# Tuning an antibody Fv against a Planctomycetia transcriptional repressor

Target, a transcriptional repressor from Planctomycetia (possibly one domain of it): MPEVSISDAEWQVMNVVWDDEPITSQEIIGQLEDRCAWAPATVRTMLHRLVKKQVLAYEADGNRYVYRARAKRKDCIKQASSSFLERVFAGARGQLLAHFISGSKLTSAEITQLRQLLDQQEKKR

Starting Fv, with heavy chain (HC) and light chain (LC) each numbered sequentially: VH: QVQLKESGPGILQPSQTLSLTCSFSGFSLSNSVSLESWIRQPSGKGLEWLAHIIDEDITIYNPSLKSRLKISKDTSNNQVFLKITSVDTADTATYYCVQGEFKYWGQGTSVTVSS VL: DIVLTQSPGSLAVSLGQRATISCRASESVTDDGILALHWYQQKPGQPPKLLIYRASNRASGIPDRFSGSGSRTDFTLTINPVEADDVATYYCQQGWDLPITFGAGTKLEIK

Predicted complex (target, then binder):
């Protein structure tokens, strides 16, 4: 299965699409002008790149293109996380988790969620 | 506060490669999505957009100059670069580094291509 | 390419009077509430400074005597009243289509 590399800027576009799909180019442009101050030409270039990468798809609807994600948010997160793990931690998941937990100020809610996930992993063993 | 400072050779000969550097302070290129640009202005003339770079690898060029332009970014050193190959006297201008489209401008660096 | 034609090329205005600068685009630079037309002020020896973005919104710190209006292809920058500090060249810029283009500029002087 080919890996798709999504840049930080392309993630901004994809988050708009995943949040509100199906979504028009005008709606994407408007949201990204507010967040990133990108001009319409810049946003259309990003959309073209993502369609060529087969991360987005579009359909014509009258005079407008309507976009949907072809790639699911969770799959893209999984690929990015796996790539980061291999490049930075040489695949050592325990080291990544230890570094993140020891270097972060976690809220009580985040700690509770992490404990629940760890308990679920123990039950699967 | 975002501050941008361009640096370049000042004077070149025709056919050489112009190399420009933009250094940022008050903003980290590694910590956020960012769009940087180069714009030039010949003395007493209007403004010409040259290139955008978004993150480290998405580049957009003015088609009239595309074959001679290379924009790049080094986020670890907080710098953006522009190269223009095969310069001639028409490339004489003040060159501006710009952040956003086009919110923050450097002071510009003067480049003269002398015959 | 979208050509931006500014008029006049230069303008001399008395202190306290109104200055009006026009920018005409060769193609529409607006659609459905999105306006990709901006105005910049450039004083001698300085880089351009953003005045008005998206046709009519003043950038941070810009006094309300600067205003912008227009849509589609016809846009106007108005300075009222003109003050001595306004001696500069003014440029419009479109971000609707590549390549990004600027008008040729309008030089404002005090007469």
């Amino acid at each position: 299965m080919p890996e798709v590399s999504i840049s930080d800027a392309e993630w901004q576009v994809m988050n708009v699409v995943w949040d509100d799909e199906p979504i028009t180019s005008q709606e994407i442009i408007g949201q990204l002008e507010d967040r990133c101050a990108w001009a319409p030409a810049t946003v259309r270039t990003m959309l073209h790149r993502l369609v060529k990468k087969q991360v987005l798809a579009y359909e014509a609807d009258g005079n407008r293109y309507v976009y949907r994600a072809r790639a699911k948010r969770k799959d893209c997160i999984k690929q990015a996380s796996s790539s980061f793990l291999e490049r930075v931690f040489a695949g050592a998941r325990g080291q990544l988790l230890a570094h993140f937990i020891s270097g972060s100020k976690l809220t009580s809610a985040e700690i509770t969620q992490l404990r629940q996930l760890l308990d679920q992993q123990e039950k699967k063993r | 506060q975002v501050q941008l400072k361009e640096s370049g050779p000042g004077i070149l000969q025709p056919s050489q490669t112009l190399s420009l550097t933009c250094s940022f302070s008050g903003f980290s290129l590694s910590n956020s999505v960012s769009l940087e640009s180069w714009i030039r202005q010949p003395s007493g003339k209007g403004l010409e957009w040259l290139a955008h770079i978004i993150d480290e690898d998405i580049t957009i060029y003015n088609p009239s100059l595309k074959s001679r332009l290379k924009i790049s970014k080094d986020t670890s050193n907080n710098q953006v670069f522009l190269k223009i190959t095969s310069v001639d006297t028409a490339d004489t201008a003040t060159y501006y580094c710009v952040q956003g489209e086009f919110k923050y401008w450097g002071q510009g660096t003067s480049v003269t291509v002398s015959s | 390419d979208i050509v931006l034609t500014q008029s006049p090329g230069s303008l001399a205005v008395s202190l306290g009077q109104r200055a009006t600068i026009s920018c005409r685009a060769s193609e529409s630079v607006t659609d459905d509430g999105i306006l990709a037309l901006h105005w910049y002020q450039q004083k001698p020896g300085q880089p351009p400074k953003l005045l008005i973005y998206r046709a009519s919104n003043r950038a941070s710190g810009i006094p309300d005597r600067f205003s912008g209006s227009g849509s589609r292809t016809d846009f106007t920058l108005t300075i009222n009243p003109v003050e001595a500090d306004d001696v500069a060249t003014y440029y419009c810029q479109q971000g609707w289509d590549l390549p990004i283009t600027f008008g040729a500029g309008t030089k404002l002087e005090i007469k």

Every structure here is a computed model, and every binding outcome is a prediction rather than a measurement.

## CDR-H1 and CDR-L2

Problem: In trial 1, HC L35G removes a CDR-H1 leucine that only grazes target W38 and T42. Is the binder predicted to bind better with it?

Solution: No, about the same, so the starting design remains the running best. The glycine makes no steady contact. HC V33 trades packing against target A9 and W38 for packing against C36 and a backbone hydrogen bond to W38. HC E101 loses its hydrogen bond to target T42 but meets A37. These changes may roughly cancel.

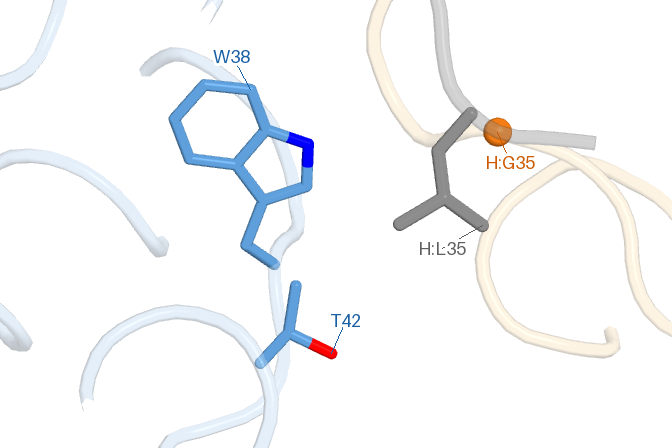
HC L35G is shown near target W38 and T42, with the old side chain gray, the new one orange and target residues blue. Here and below, any dashes link polar atoms that lie close in one sampled model; the text counts only contacts that most of the models share.

Problem: Trial 2 makes HC V33E, replacing a valine that rests against target D8, A9, Q12 and W38. Would the modeled binding be better or worse?

Solution: Worse, and the mutation is dropped. The variant has no reliable modeled position on the target. A longer, negative side chain probably suits neither the nonpolar surface of target A9 and W38 nor the charge of D8.

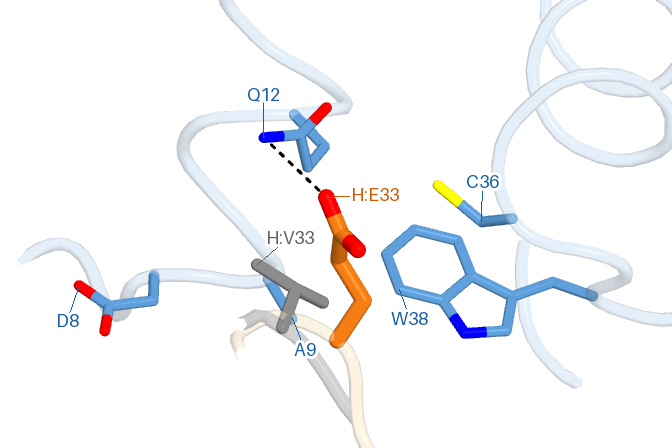
HC V33E is shown with target D8, A9, Q12, C36 and W38.

Problem: Trial 3 pairs HC V33G, at that same valine, with LC R54K, at a CDR-L2 arginine that forms a salt bridge with target E33. If adopted, would the pair be worth keeping for predicted binding?

Solution: Yes, predicted binding improves, and both mutations enter the running best. HC G33 gives up the valine's packing and makes a backbone hydrogen bond to target W38, perhaps because the loop can approach more closely. LC K54 retains the salt bridge and also lies against target E33. Neither mutation can be credited separately.

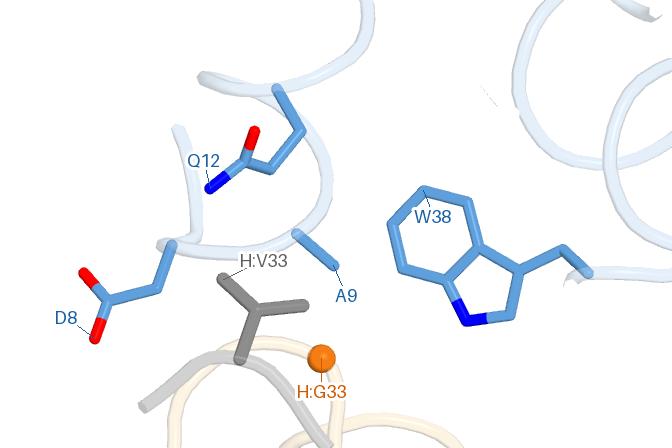
HC V33G is shown with target D8, A9, Q12 and W38.

## CDR-H2 and the CDR3 loops

Problem: Trial 4 combines HC E101S and LC L98W. The CDR-H3 glutamate lies against target A39 and hydrogen bonds to its backbone and to T42, while the CDR-L3 leucine contacts target A41. In predicted binding, is this an improvement or a regression over the running best?

Solution: A large regression, so neither is kept. The complex is too uncertain to assign contacts. Serine may be too short to reach the glutamate's partners, and tryptophan may crowd target A41; either could be responsible.

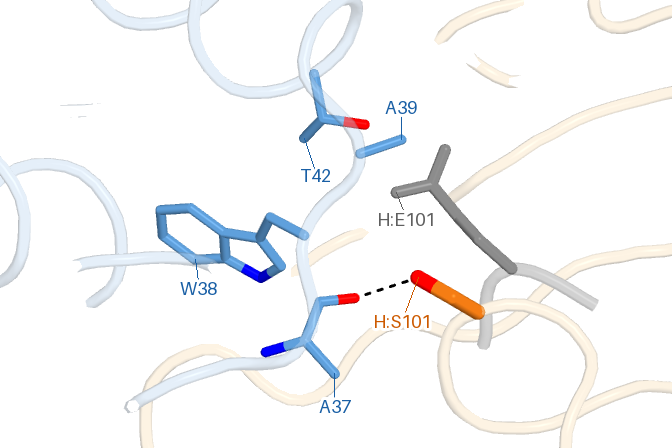
HC E101S is shown with target A37, W38, A39 and T42.

Problem: Trial 5 makes HC I58Q, HC E101W and LC D97L. The CDR-H2 isoleucine leans on target E10 and R49, the glutamate bonds to target A39 and T42, and the CDR-L3 aspartate forms a salt bridge with target R44. How would predicted binding shift?

Solution: It would probably weaken sharply, and the running best stands. No dependable binding arrangement emerges. Replacing both acidic residues with hydrophobic ones plausibly removes important polar anchors, though the HC I58Q mutation may contribute too.

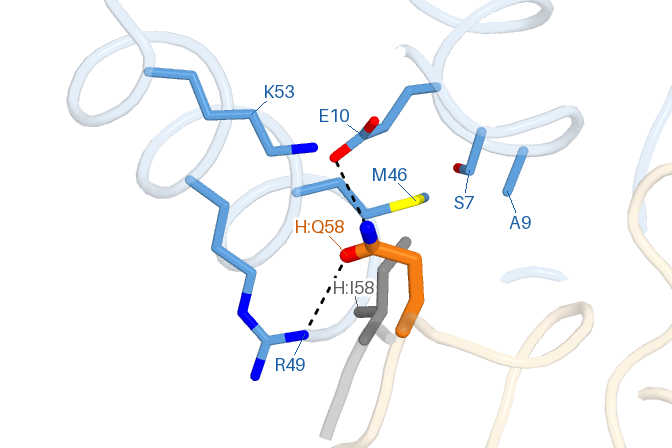
HC I58Q is shown with target S7, A9, E10, M46, R49 and K53.

Problem: In trial 6, HC D57W replaces a CDR-H2 aspartate that just brushes target S7 and R49. Is the binder expected to bind better with it?

Solution: No, worse, so the aspartate stays. The tryptophan settles against target S7, and the backbone of HC T59 gains a hydrogen bond to target R49. These added contacts do not explain the decline, although losing a negative charge near target R49 might.

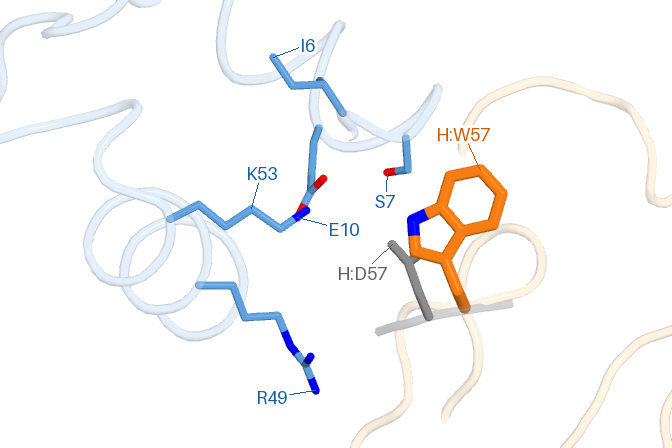
HC D57W is shown with target I6, S7, E10, R49 and K53.

Problem: Trial 7 makes HC D55Y, HC E101M and LC D97M. HC D55 hydrogen bonds to the backbone of target A9, HC E101 bonds to target A39 and T42, and LC D97 pairs with target R44. Would the modeled binding be better or worse?

Solution: Much worse, and all three are discarded. The model cannot place this variant with confidence. Methionine fits a similar space to glutamate but cannot reproduce a carboxylate's interactions, so lost polar bonding is a likely cause. The individual effects remain unknown.

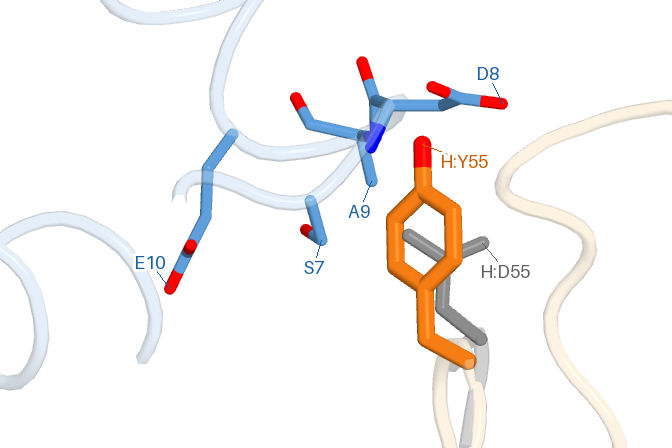
HC D55Y is shown with target S7, D8, A9 and E10, with the variant laid onto the earlier design's pose.

## The CDR1 loops

Problem: Trial 8 makes LC D31E, lengthening a CDR-L1 aspartate that has only faint contact with target Q26 and R64. If adopted, would it be worth keeping for predicted binding?

Solution: Not especially; predicted binding barely changes, and the aspartate stays. The glutamate merely skims target Q26. Keeping the charge at a lightly engaged position probably leaves the interface much as it was.

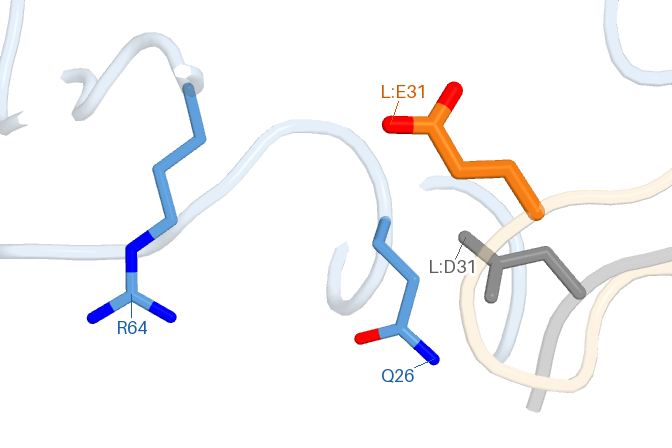
LC D31E is shown with target Q26 and R64.

Problem: In trial 9, HC S32N replaces a CDR-H1 serine at the fringe of target D8, A9 and Q12. In predicted binding, is this an improvement or a regression?

Solution: A large regression, so the serine is retained. The asparagine presses against target D8, and HC I54 gains contact with target W38. Nothing in these contacts clearly accounts for the drop. One possibility is that the larger side chain disturbs the loop's close approach.

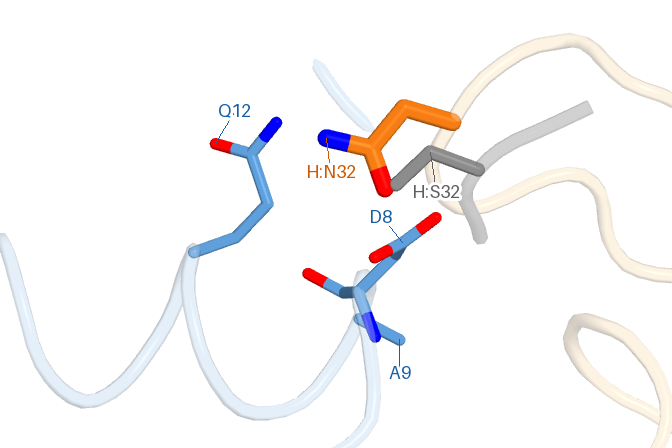
HC S32N is shown with target D8, A9 and Q12.

Problem: Trial 10 combines HC G33E and LC I34W. The glycine's backbone hydrogen bonds to target W38, and the CDR-L1 isoleucine sits against target I29. How would predicted binding shift?

Solution: It would likely weaken greatly, and neither mutation is kept. The modeled docking becomes unreliable. Glutamate at HC 33 was already unfavorable alone in trial 2. Tryptophan may also be too bulky beside target I29, but this trial cannot establish that.

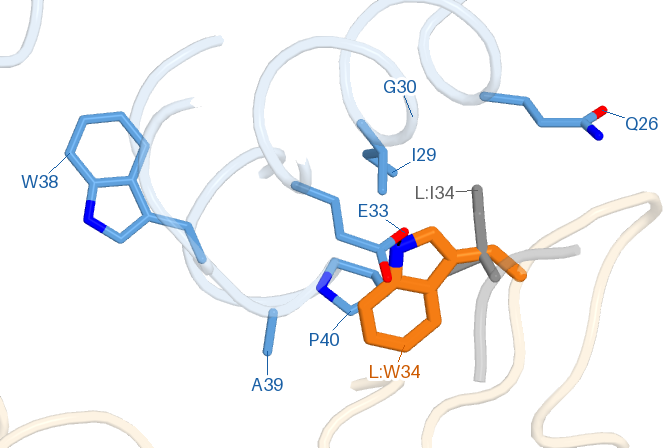
LC I34W is shown with target Q26, I29, G30, E33, W38, A39 and P40.

## Around target W38 to T45

Problem: Trial 11 makes LC L98M, replacing the leucine that rests on target A41. Is the binder predicted to bind better with it?

Solution: Yes, better, and LC M98 joins the running best. The methionine still contacts target A41, while HC D55 now lies near the like-charged target D8. The contacts offer no obvious reason for the gain, but a flexible, unbranched hydrophobic chain may fit the small alanine more comfortably.

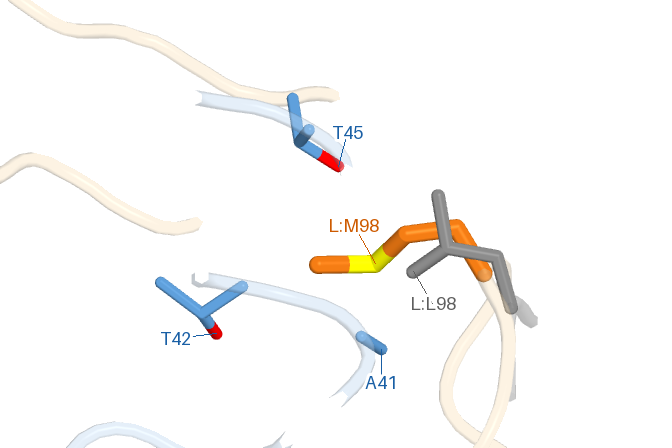
LC L98M is shown with target A41, T42 and T45.

Problem: In trial 12, HC I54L changes the branching of a CDR-H2 side chain that lies against target W38. Would the modeled binding be better or worse?

Solution: Neither, it should be similar, so the running best is unchanged. The leucine reaches target A9 and T42 as well as W38. HC L35 gains contact with target T42, and HC D55 both touches and hydrogen bonds to target S7. Broader contact does not necessarily bring a predicted gain.

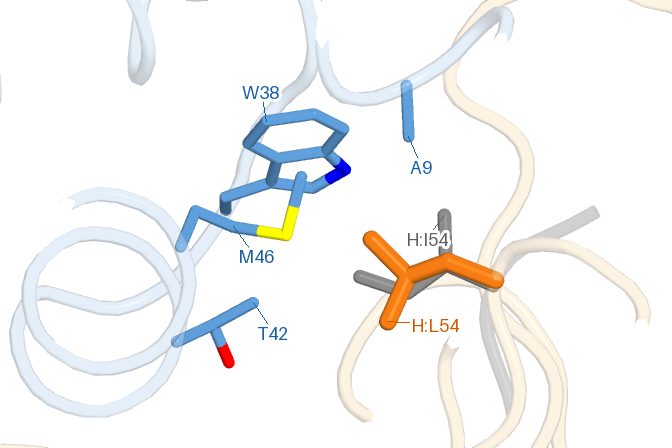
HC I54L is shown with target A9, W38, T42 and M46.

Problem: Trial 13 makes LC M98D, at the methionine covering target A41. If adopted, would it be worth keeping for predicted binding?

Solution: No, predicted binding declines steeply, and methionine stays. No trustworthy complex results. A short, charged side chain is probably a poor partner for alanine's methyl group, where leucine and methionine both supply nonpolar contact.

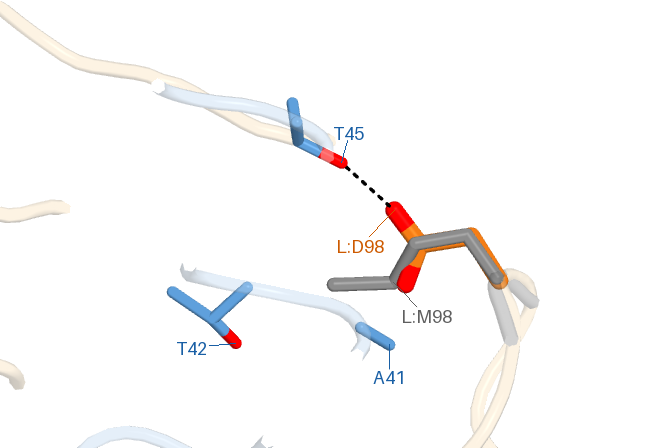
LC M98D is shown with target A41, T42 and T45.

Problem: Trial 14 combines HC E101G, HC F102L and LC M98D. The glutamate bonds to target A39 and T42, the CDR-H3 phenylalanine has no steady target contact, and the methionine covers target A41. In predicted binding, is this an improvement or a regression?

Solution: A large regression, and none is carried forward. HC G101 only grazes target A37, and HC L102 still makes no steady contact. LC D98 hydrogen bonds to target T45, while LC I34 loses target Q26. The vanished glutamate bonds may matter, but LC M98D alone already caused a large predicted loss.

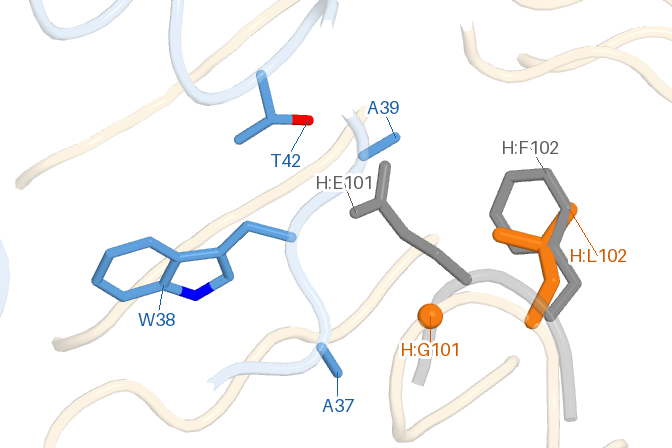
HC E101G and HC F102L are shown with target A37, W38, A39 and T42.

## CDR-H2 and the light-chain loops

Problem: Trial 15 makes HC I54V, LC D31R and LC W96M. The isoleucine contacts target W38, and the aspartate forms a salt bridge with target R64 in the running best. The CDR-L3 tryptophan lies against target P40 and R44, with backbone hydrogen bonds to A41 and R44. How would predicted binding shift?

Solution: It would likely weaken, so the set is dropped. HC V54 still meets target W38. LC M96 keeps the backbone bonds and target P40 contact but no longer lies against R44. LC R31 gives up the salt bridge and puts positive charge near target R44, and LC D32 loses its own bridge to target R64.

Elsewhere, HC D57 gains a backbone hydrogen bond to target R49, HC I58 meets target M46 and LC D32 meets target Q26. Repulsion and reduced packing plausibly outweigh these gains, though no mutation is isolated.

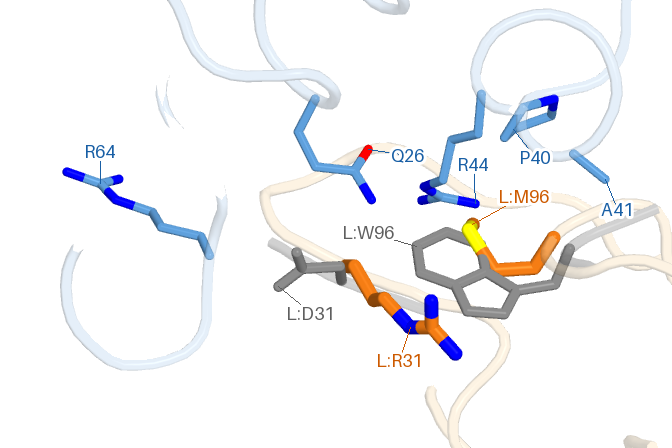
LC W96M and LC D31R are shown with target Q26, P40, A41, R44 and R64.

Problem: Trial 16 combines HC I54L, HC D57E and LC L35Y. The isoleucine contacts target W38, the aspartate brushes target S7 and R49, and the CDR-L1 leucine has no steady target contact. Is the binder predicted to bind better with them?

Solution: Yes, better, and all three enter the running best. HC L54 spans target A9, W38, T42 and M46, HC E57 rests against target S7, and LC Y35 skims target E33. HC D55 gains hydrogen bonds to target S7 and the D8 backbone, and its charge conflict with D8 disappears. HC I58 gains target M46, while LC D32 loses its bridge to target R64.

A better-seated CDR-H2 may explain the gain. HC I54L alone made little difference, so the other mutations or the combination probably matter.

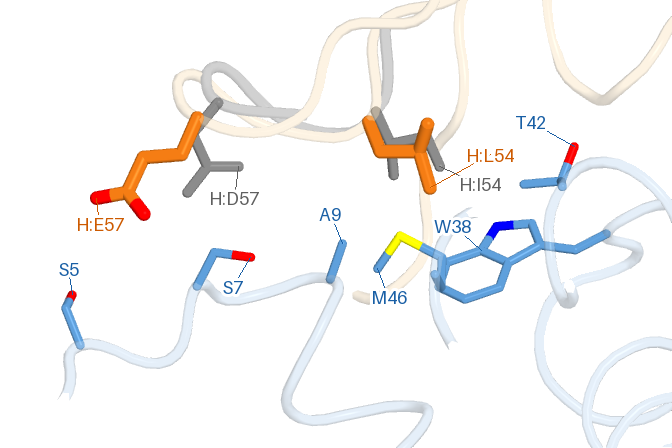
HC I54L and HC D57E are shown with target S5, S7, A9, W38, T42 and M46.

## The whole interface

The best design overall comes from trial 16 and carries HC V33G, I54L and D57E with LC L35Y, R54K and L98M. Its modeled interface is confident, and it is predicted to bind far better than the starting design.

Final design: VH: QVQLKESGPGILQPSQTLSLTCSFSGFSLSNSGSLESWIRQPSGKGLEWLAHILDEEITIYNPSLKSRLKISKDTSNNQVFLKITSVDTADTATYYCVQGEFKYWGQGTSVTVSS VL: DIVLTQSPGSLAVSLGQRATISCRASESVTDDGIYALHWYQQKPGQPPKLLIYKASNRASGIPDRFSGSGSRTDFTLTINPVEADDVATYYCQQGWDMPITFGAGTKLEIK

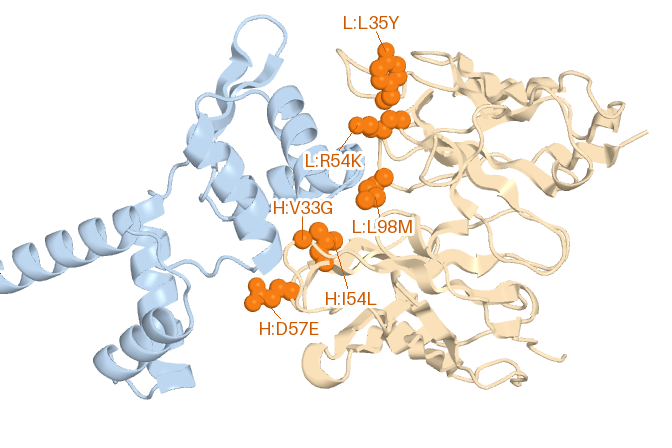
The final complex is shown with the target pale blue, the binder pale orange and side chains that differ from the start as orange spheres.

The predictions favor a binder that combines nonpolar contact with well-placed polar groups around target W38 to M46. They support a flexible hydrophobic residue at LC 98 against target A41, an aliphatic residue at HC 54 against target W38, and retaining LC W96 against target P40 and R44. Small residues appear to suit HC 32 and 33, where serine bonds to target Q12 and the glycine backbone to W38. HC I58 and I60 and LC I34 supply further nonpolar contact.

The favored designs keep HC E101 bonded to target A39 and T42, LC D97 paired with target R44, and HC D55 bonded to the target's S7 to A9 stretch. Every variant replacing one of these acids fares far worse in prediction, though always alongside other mutations. Positive charge at LC 54 complements target E33, and an acidic residue seems preferable at HC 57.

The clearest things to avoid, according to the predictions, are glutamate at HC 33, aspartate at LC 98, asparagine at HC 32 and tryptophan at HC 57. Positive charge at LC 31, near the target's arginines, is also suspect.